# Tuning a Minibinder Against a Bacterial rRNA Methyltransferase

Our target is bacterial ribosomal RNA small subunit methyltransferase I. The site is a largely nonpolar helical surface bordered by loops, with charged residues at its edges.

Target sequence: MTPADRSAEQDGEAATDPTDRARLLVVSTPIGNLGDLSARAREALQGADLVVCADTRRTGRLLEALGVDRPLLSLHEHNERSRLPRLLADLAAGRRLALVSDAGTPLLSDPGFLLVRAAAAAGVRVEPVPGASALLAALVVSGLPPQPFTFLGFPPPKRGRRLRLLQQSAELGHTLVLYESPHRLLATLGDCEEVFGKERLAVVARELTKLHEEVVRGALGELRAQFEERAARGSLKGEFVLLLASADFSRRAGS

Starting binder, 65 residues: QNYTRLERKAIRFIDAGIEIARESTEADKPGAIGYFRSILNRFFPRGQGKSLIRVLEALIEEVKQ

Backbone model:
């Protein structure tokens, strides 16, 4: 019989299976250095029918810097559920969607989970386009055990919920990884010190891949004091990754 | 069931849409209706697949109520 014919699903094109061409591409973008954009990420963005992103202005600037002119649609915490039907319909029509975050790897601390889950359930090919992740970048340079680890994202802004998260996570015996902003870093460090103790080994990484990249390692009490001094000088800027050693590792390494 | 390959793909999109509609608020209803209509138009443009067409039409009516 004929070896694999091209699909003759239509008199002209493959119209009888509209999902054959559909893709949801989950695309990592740089976290601060355009040199980290992969060739596959550039190709994915150029070839997308729609770029789904958290902030259309920020992603628009990235696309402009790349010479890519593609439609953008925002997807964030407050509109993901309402936009899901439209996005799934686009996939059902055979469109290629590229999902990006503001920086780094989508879904880790950004919306898009519902879209990925729905696309996968619908049988759409979901493809990763790997790249930068502040989580992994900080972890591999931290000097803390890289496994097991637990990524907690940005902790809750309310102190009670944040403390409960930290207390529950302490029982895992994992390296813990959190994202934080300058505005919340001191409060989170304080809560970490309350839960883990001032002698717990920790790492604060800031501005990874950028000119002023910095990785500061030490006991939690010492790190807290240092960053309090920086805040008093107005020097607390950028985005942070905070890592906490397990109790077991901290005791061994501290002796 | 003896569904065609295309009908089996449509069923997965229908199942995804049911999940979306189950969690929809009143403000989300037009989106869910539009989704089921898009599935109907893309997979069954000539009316083939009558059992799944009836399912989609029933889902659309259920969301409207």
């Amino acid at each position: 019989m004929t070896p694999a014919d091209r699909s003759a699903e239509q008199d002209g094109e493959a119209a009888t299976d509209p999902t054959d061409r559909a893709r949801l591409l989950v695309v990592s973008t740089p976290i601060g250095n355009l040199g980290d954009l992969s060739a596959r990420a550039r190709e994915a963005l150029q070839g997308a029918d729609l770029v789904v992103c958290a902030d259309t202005r920020r992603t628009g600037r990235l696309l402009e810097a790349l010479g890519v002119d593609r439609p953008l649609l925002s997807l964030h915490e407050h509109n993901e559920r309402s936009r899901l039907p439209r996005l799934l319909a686009d996939l059902a029509a055979g469109r290629r969607l590229a999902l990006v975050s503001d920086a780094g790897t989508p879904l880790l601390s950004d919306p898009g989970f519902l879209l990925v889950r729905a696309a996968a359930a619908a049988g759409v090919r979901v493809e990763p386009v790997p790249g930068a992740s502040a989580l992994l970048a900080a972890l591999v340079v931290s000097g803390l055990p890289p496994q097991p680890f637990t990524f907690l994202g940005f902790p809750p802004p309310k102190r009670g919920r944040r403390l409960r998260l930290l207390q529950q996570s302490a029982e895992l015996g994992h390296t813990l990884v959190l994202y934080e902003s300058p505005h919340r870093l001191l409060a989170t460090l304080g809560d970490c010190e309350e839960v883990f103790g001032k002698e717990r080994l920790a790492v604060v990484a800031r501005e990874l891949t950028k000119l002023h990249e910095e990785v500061v390692r030490g006991a939690l009490g010492e790190l807290r004091a240092q960053f309090e001094e920086r805040a008093a000088r107005g020097s607390l800027k950028g985005e942070f990754v905070l890592l906490l050693a397990s109790a077991d590792f901290s005791r061994r390494a501290g002796s | 069931q003896n569904y065609t390959r295309l009908e089996r793909k449509a069923i997965r999109f229908i199942d995804a849409g049911i999940e979306i509609a189950r969690e929809s608020t009143e403000a989300d209803k037009p989106g869910a209706i539009g989704y089921f209509r898009s599935i109907l138009n893309r997979f069954f443009p000539r009316g083939q697949g009558k059992s799944l067409i009836r399912v989609l039409e029933a889902l659309i009516e259920e969301v409207k109520q």

All structures and binding effects here come from computation, not measurement. Each round tests mutations against the baseline, the best design so far.

## Round 1: R42I/E62F

Problem: If we introduce R42I/E62F, should we expect the binder to improve?

Solution: No, expect no meaningful change. In binder helix 2, R42 rests against target P18 and A93; isoleucine keeps both and adds A92. Binder position 62, in helix 3, makes no lasting contact either way. The baseline stays.

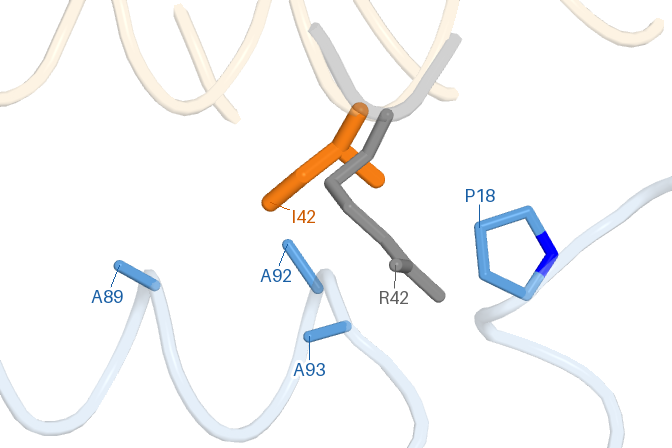
R42I beside target P18, A92 and A93, with the old side chain gray, the new one orange and target residues blue. These views use one predicted model apiece and draw its polar contacts as dashes; some don't hold up in repeat predictions, and the text doesn't count them.

## Round 2: S24A

Problem: Does S24A strengthen or weaken the complex?

Solution: It is predicted to do neither. This binder loop position has no stable contact as serine or alanine, so the hydroxyl probably contributes little. We keep serine.

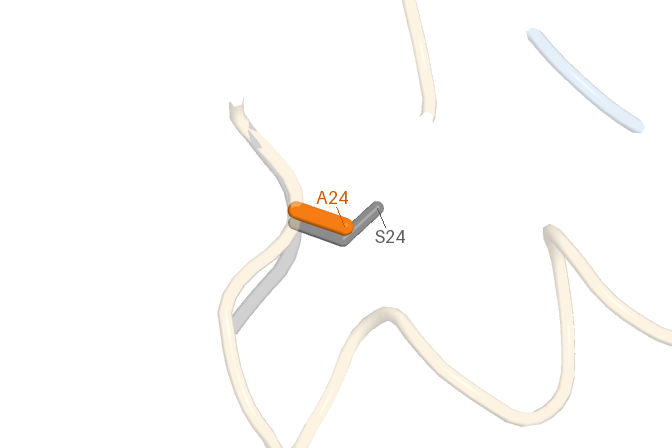
S24A, with no target residue near enough to draw.

## Round 3: L6E

Problem: Is the L6E variant worse at binding than the baseline?

Solution: Yes, it is predicted to be far worse. L6, in binder helix 1, grazes target D17, and the variant cannot be placed reliably. Repulsion between glutamate and that aspartate is a plausible cause.

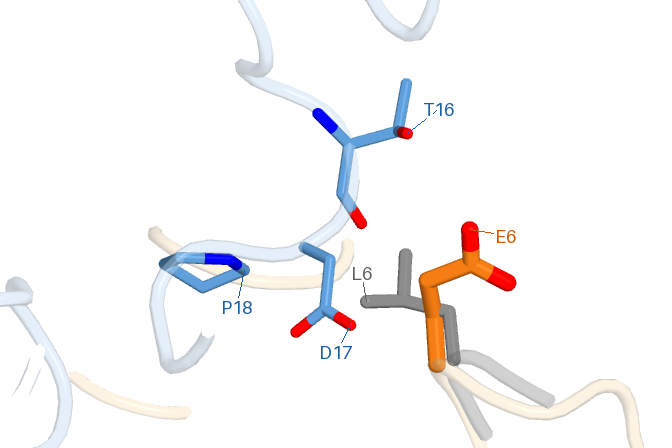
L6E laid onto the baseline pose, near target T16, D17 and P18.

## Round 4: F43M

Problem: Is the F43M variant going to bind the target worse?

Solution: Yes, much worse, by prediction. F43, in binder helix 2, lies against target T19; with methionine, the binding arrangement becomes uncertain. A flexible chain may cover this loop less well than a flat ring.

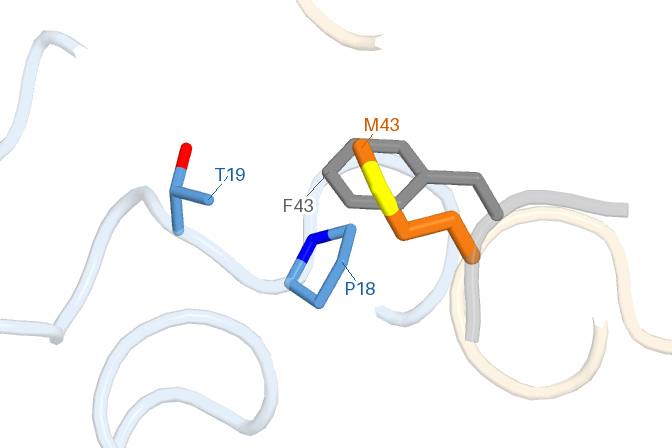
F43M laid onto the baseline pose, beside target P18 and T19.

## Round 5: G31Y/I39V

Problem: Is G31Y/I39V expected to increase affinity?

Solution: No; a decrease is expected. In binder helix 2, G31 brushes target P85 and I39 brushes target A92. The variant has no dependable placement. Tyrosine may crowd the proline, or valine may fall short, but we cannot separate their effects.

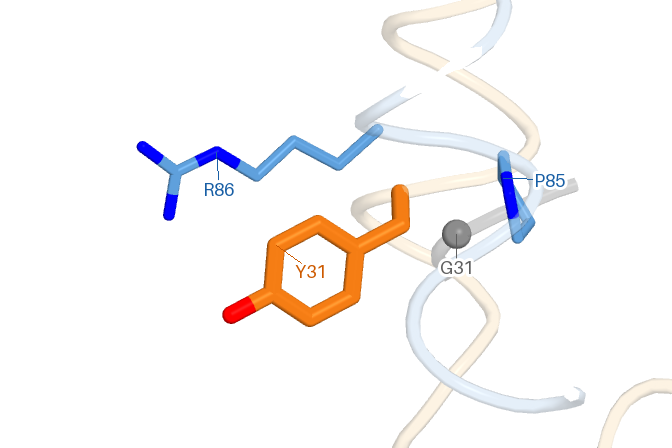
G31Y near target P85 and R86.

## Round 6: Y35I/R42E

Problem: Is the interaction likely to be reinforced by Y35I/R42E?

Solution: No, we expect it to be undermined. Y35, in binder helix 2, covers target P85, L88 and A89, while binder R42 meets target P18 and A93. The new contacts are uncertain. Losing the broad ring could hurt, as could bringing a carboxylate near the target's acidic loop.

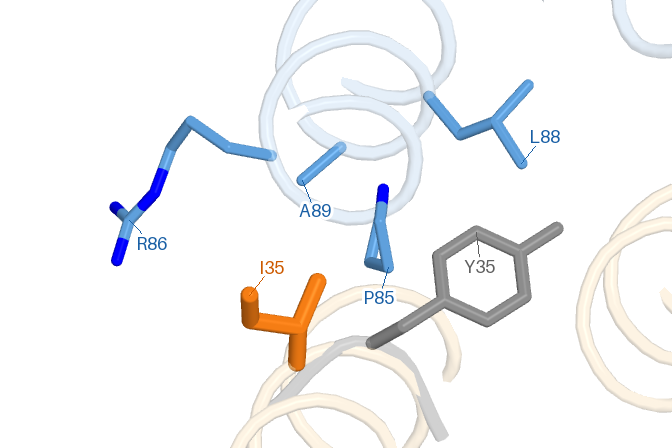
Y35I beside target P85, L88 and A89.

## Round 7: F43W

Problem: If we introduce F43W, should we expect improvement?

Solution: No, expect a steep decline. The phenylalanine contact with target T19 gives way to an unresolved pose, perhaps because tryptophan is too bulky. Together with methionine, this suggests that shape matters here beyond hydrophobicity.

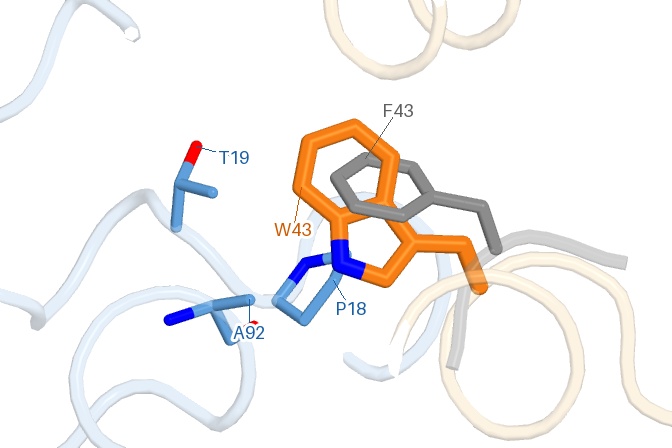
F43W laid onto the baseline pose, near target P18, T19 and A92.

## Round 8: D28Y/Y35L

Problem: Does D28Y/Y35L strengthen or weaken the complex?

Solution: It greatly weakens the modelled complex. D28, in binder helix 2, only skims target R81 and S82, and the variant finds no convincing fit. Binder Y35 again loses its ring over target P85, L88 and A89. That hints that the ring matters, although neither round isolates it.

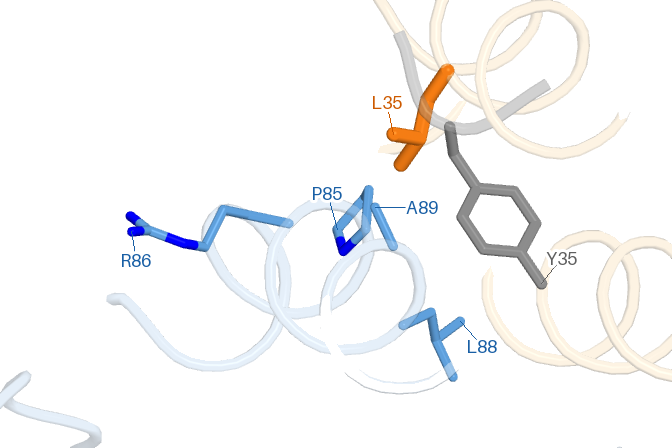
Y35L beside target P85, L88 and A89.

## Round 9: R12I/A16L/I39T

Problem: Is the R12I/A16L/I39T variant worse at binding than the baseline?

Solution: Yes, it is computed to be worse. In binder helix 1, R12 leans on target A122, and A16 just reaches target L88, A118 and A122. Threonine at binder position 39 adds polarity near target A92. With three mutations and no trustworthy pose, the cause stays open.

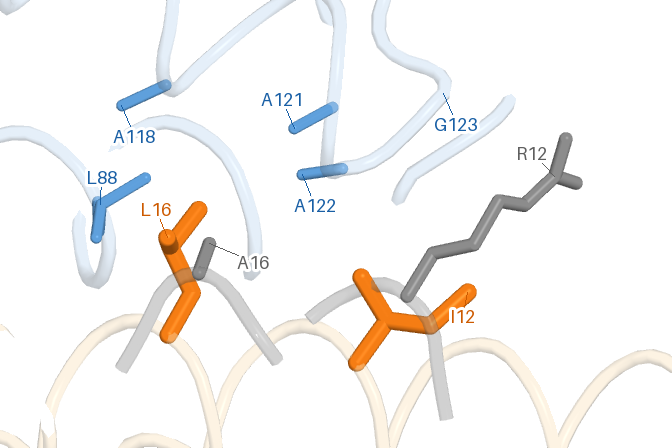
R12I/A16L near target L88, A118, A121 and A122.

## Round 10: L6Y/I20E

Problem: Is the L6Y/I20E variant going to bind worse?

Solution: Yes, we expect far worse binding. I20, in binder helix 1, sits against target L84, P85 and L88, where burying a charge would probably be costly. The variant's placement is unclear, and tyrosine near target D17 may also contribute.

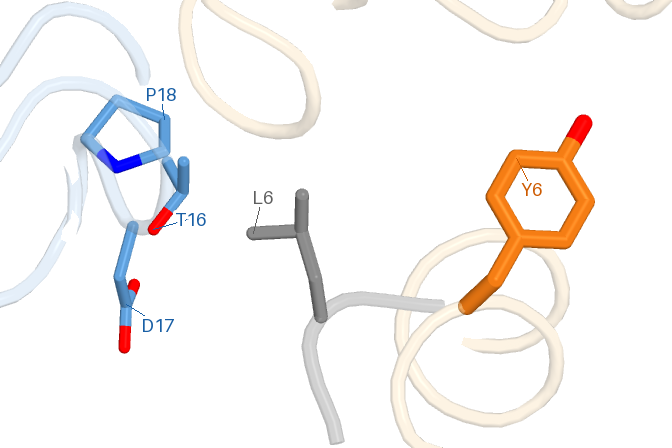
L6Y laid onto the baseline pose, near target T16, D17 and P18.

## Round 11: A16V

Problem: Is A16V expected to increase affinity?

Solution: Yes, a large increase is expected. Where alanine scarcely reaches target L88, A118 and A122, valine presses against all three and A121. Its two extra methyl groups plausibly fill a shallow nonpolar hollow. Elsewhere, binder A32 and F36 gain contact with target P85, while binder Y35 trades target L88 for R86. A16V becomes the baseline.

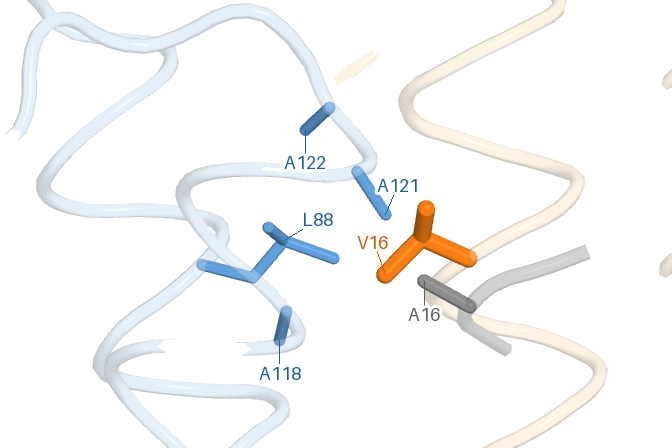
A16V among target L88, A118, A121 and A122.

## Round 12: S24A/D28E/L40R

Problem: Is the interaction likely to be reinforced by S24A/D28E/L40R?

Solution: Yes, reinforcement is predicted. Binder D28 only brushes target S82, but glutamate, one methylene longer, forms a salt bridge with target R81. Binder E23 also gains a backbone hydrogen bond to that arginine. Target L88 regains binder Y35 while losing F13 and V16, and binder L6 loses its packing against target D17.

Binder position 24 still only grazes the target, and position 40 stays unengaged. The bridge is therefore the likeliest explanation, though it is not tested alone. All three mutations join the baseline.

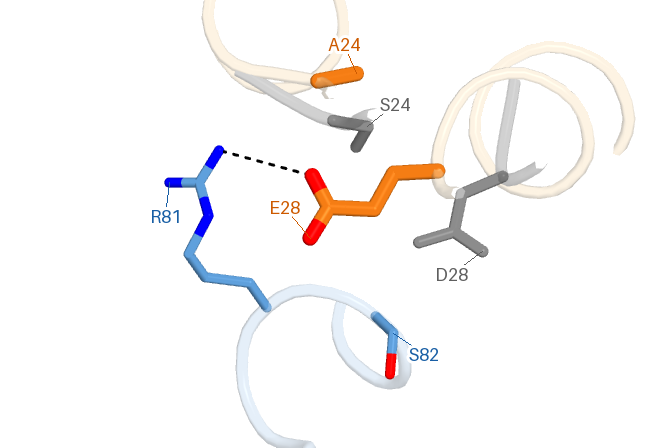
D28E/S24A near target R81 and S82.

## Round 13: R5H/E28L

Problem: If we introduce R5H/E28L, should we expect the binder to improve?

Solution: No, expect a sharp decline. R5, in binder helix 1, pairs with target D20, and binder E28 with target R81. The variant has no reliable pose. Leucine is uncharged and histidine mostly neutral, so losing either bridge could be responsible.

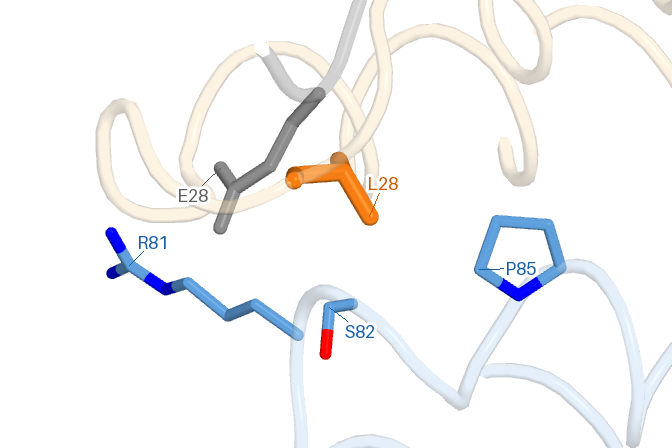
E28L near target R81, S82 and P85.

## Round 14: R5K/F13Y/V16Y

Problem: Does R5K/F13Y/V16Y strengthen or weaken the complex?

Solution: It is predicted to weaken it severely. F13, in binder helix 1, nestles among target L91, A92, A122 and V124, where a hydroxyl may be unwelcome. Tyrosine could also overfill the space around binder V16, while R5K keeps the charge but shortens the reach. Without a credible pose, these remain guesses.

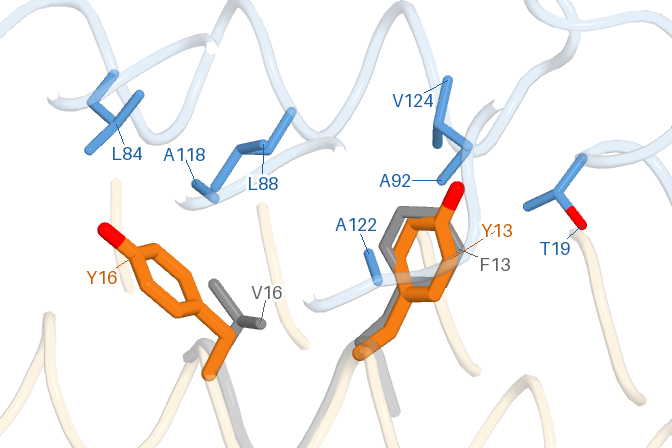
F13Y/V16Y near target L88, A92, A118, A122 and V124.

## Round 15: F13L/E23H

Problem: Is the F13L/E23H variant worse at binding than the baseline?

Solution: Yes, far worse in the prediction. The smaller leucine keeps target A92 and A122 but loses L91 and V124. In binder helix 1, E23H gives up both the salt bridge and the hydrogen bond to target R81. Binder R5 and K9 also lose their bridges to target D20. New packing of binder L6 on target D17, and binder F43 on target P18, apparently cannot compensate. Either mutation could drive the loss.

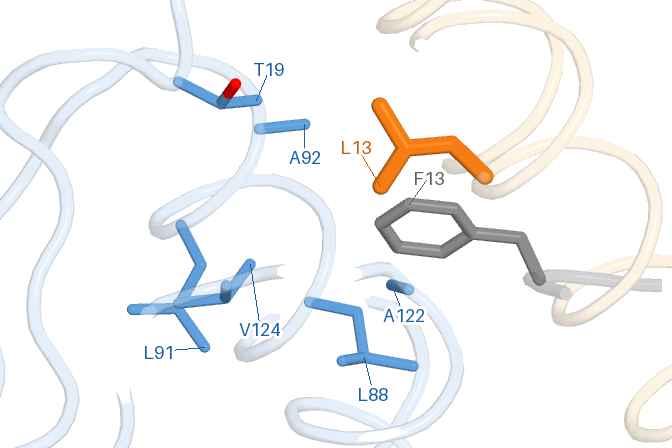
F13L among target L91, A92, A122 and V124.

## Round 16: V16W/G31F

Problem: Is the V16W/G31F variant going to bind worse?

Solution: Yes, much worse binding is expected. Binder V16 fits against target A118, A121 and A122, and binder G31 lies close to target P85. No clear pose emerges; a large ring at either spot may hold the helices apart.

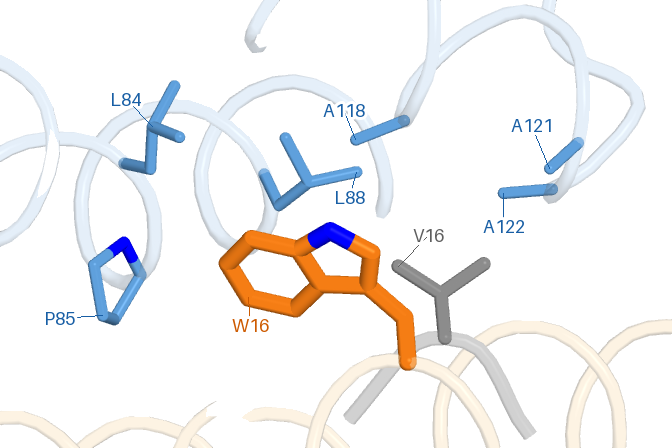
V16W near target L88, A118, A121 and A122.

## Round 17: R5Y/R42I

Problem: Is R5Y/R42I expected to increase affinity?

Solution: Yes, an increase is expected. Binder position 5 exchanges its bridge to target D20 for packing and a hydrogen bond with target D17, a combination suited to tyrosine's ring and hydroxyl. Binder position 42 extends from target A93 to P18 and A92 as well. Binder K9 loses its bridge to target D20 but settles against D17, and binder F43 gains target P18.

The flat result of round 1 hints that R5Y matters more, but the baseline and partner mutation differ there. Both mutations carry forward.

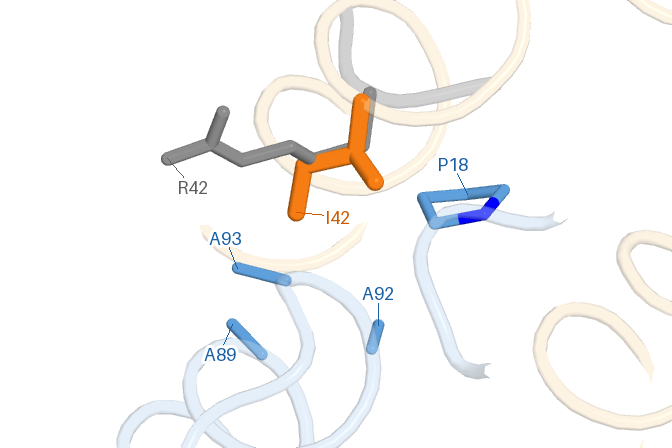
R42I beside target P18, A92 and A93.

## What the target asks of a binder

The best design carries R5Y/A16V/S24A/D28E/L40R/R42I. It is predicted to bind far better than the start, with a confidently modelled interface.

Final sequence: QNYTYLERKAIRFIDVGIEIAREATEAEKPGAIGYFRSIRNIFFPRGQGKSLIRVLEALIEEVKQ

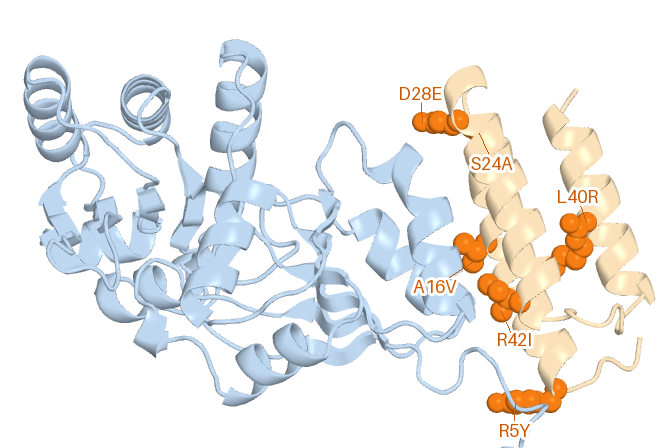
The final complex, with the target pale blue, the binder pale orange and side chains that differ from the start as orange spheres.

The predictions favor a closely fitted nonpolar center. The cleanest evidence supports compact binder V16 against target A118, A121 and A122, and binder F43 against target P18 and T19. Combined mutations also suggest keeping aromatic binder F13 by target A92, A122 and V124, aliphatic binder I20 by target L84, and binder Y35 across target P85, L88 and A89.

At the edges, they favor acidic binder E23 and E28 beside target R81. Binder Y5, L6 and K9 offer target D17 a hydrogen bond, packing and a positive charge, while binder I42 covers target P18, A92 and A93.

They disfavor glutamate at binder position 6 and methionine or tryptophan at 43. Less certainly, because the mutations come in groups, they also disfavor large rings at binder positions 16 and 31, a negative charge at 20, and removal of the glutamates facing target R81.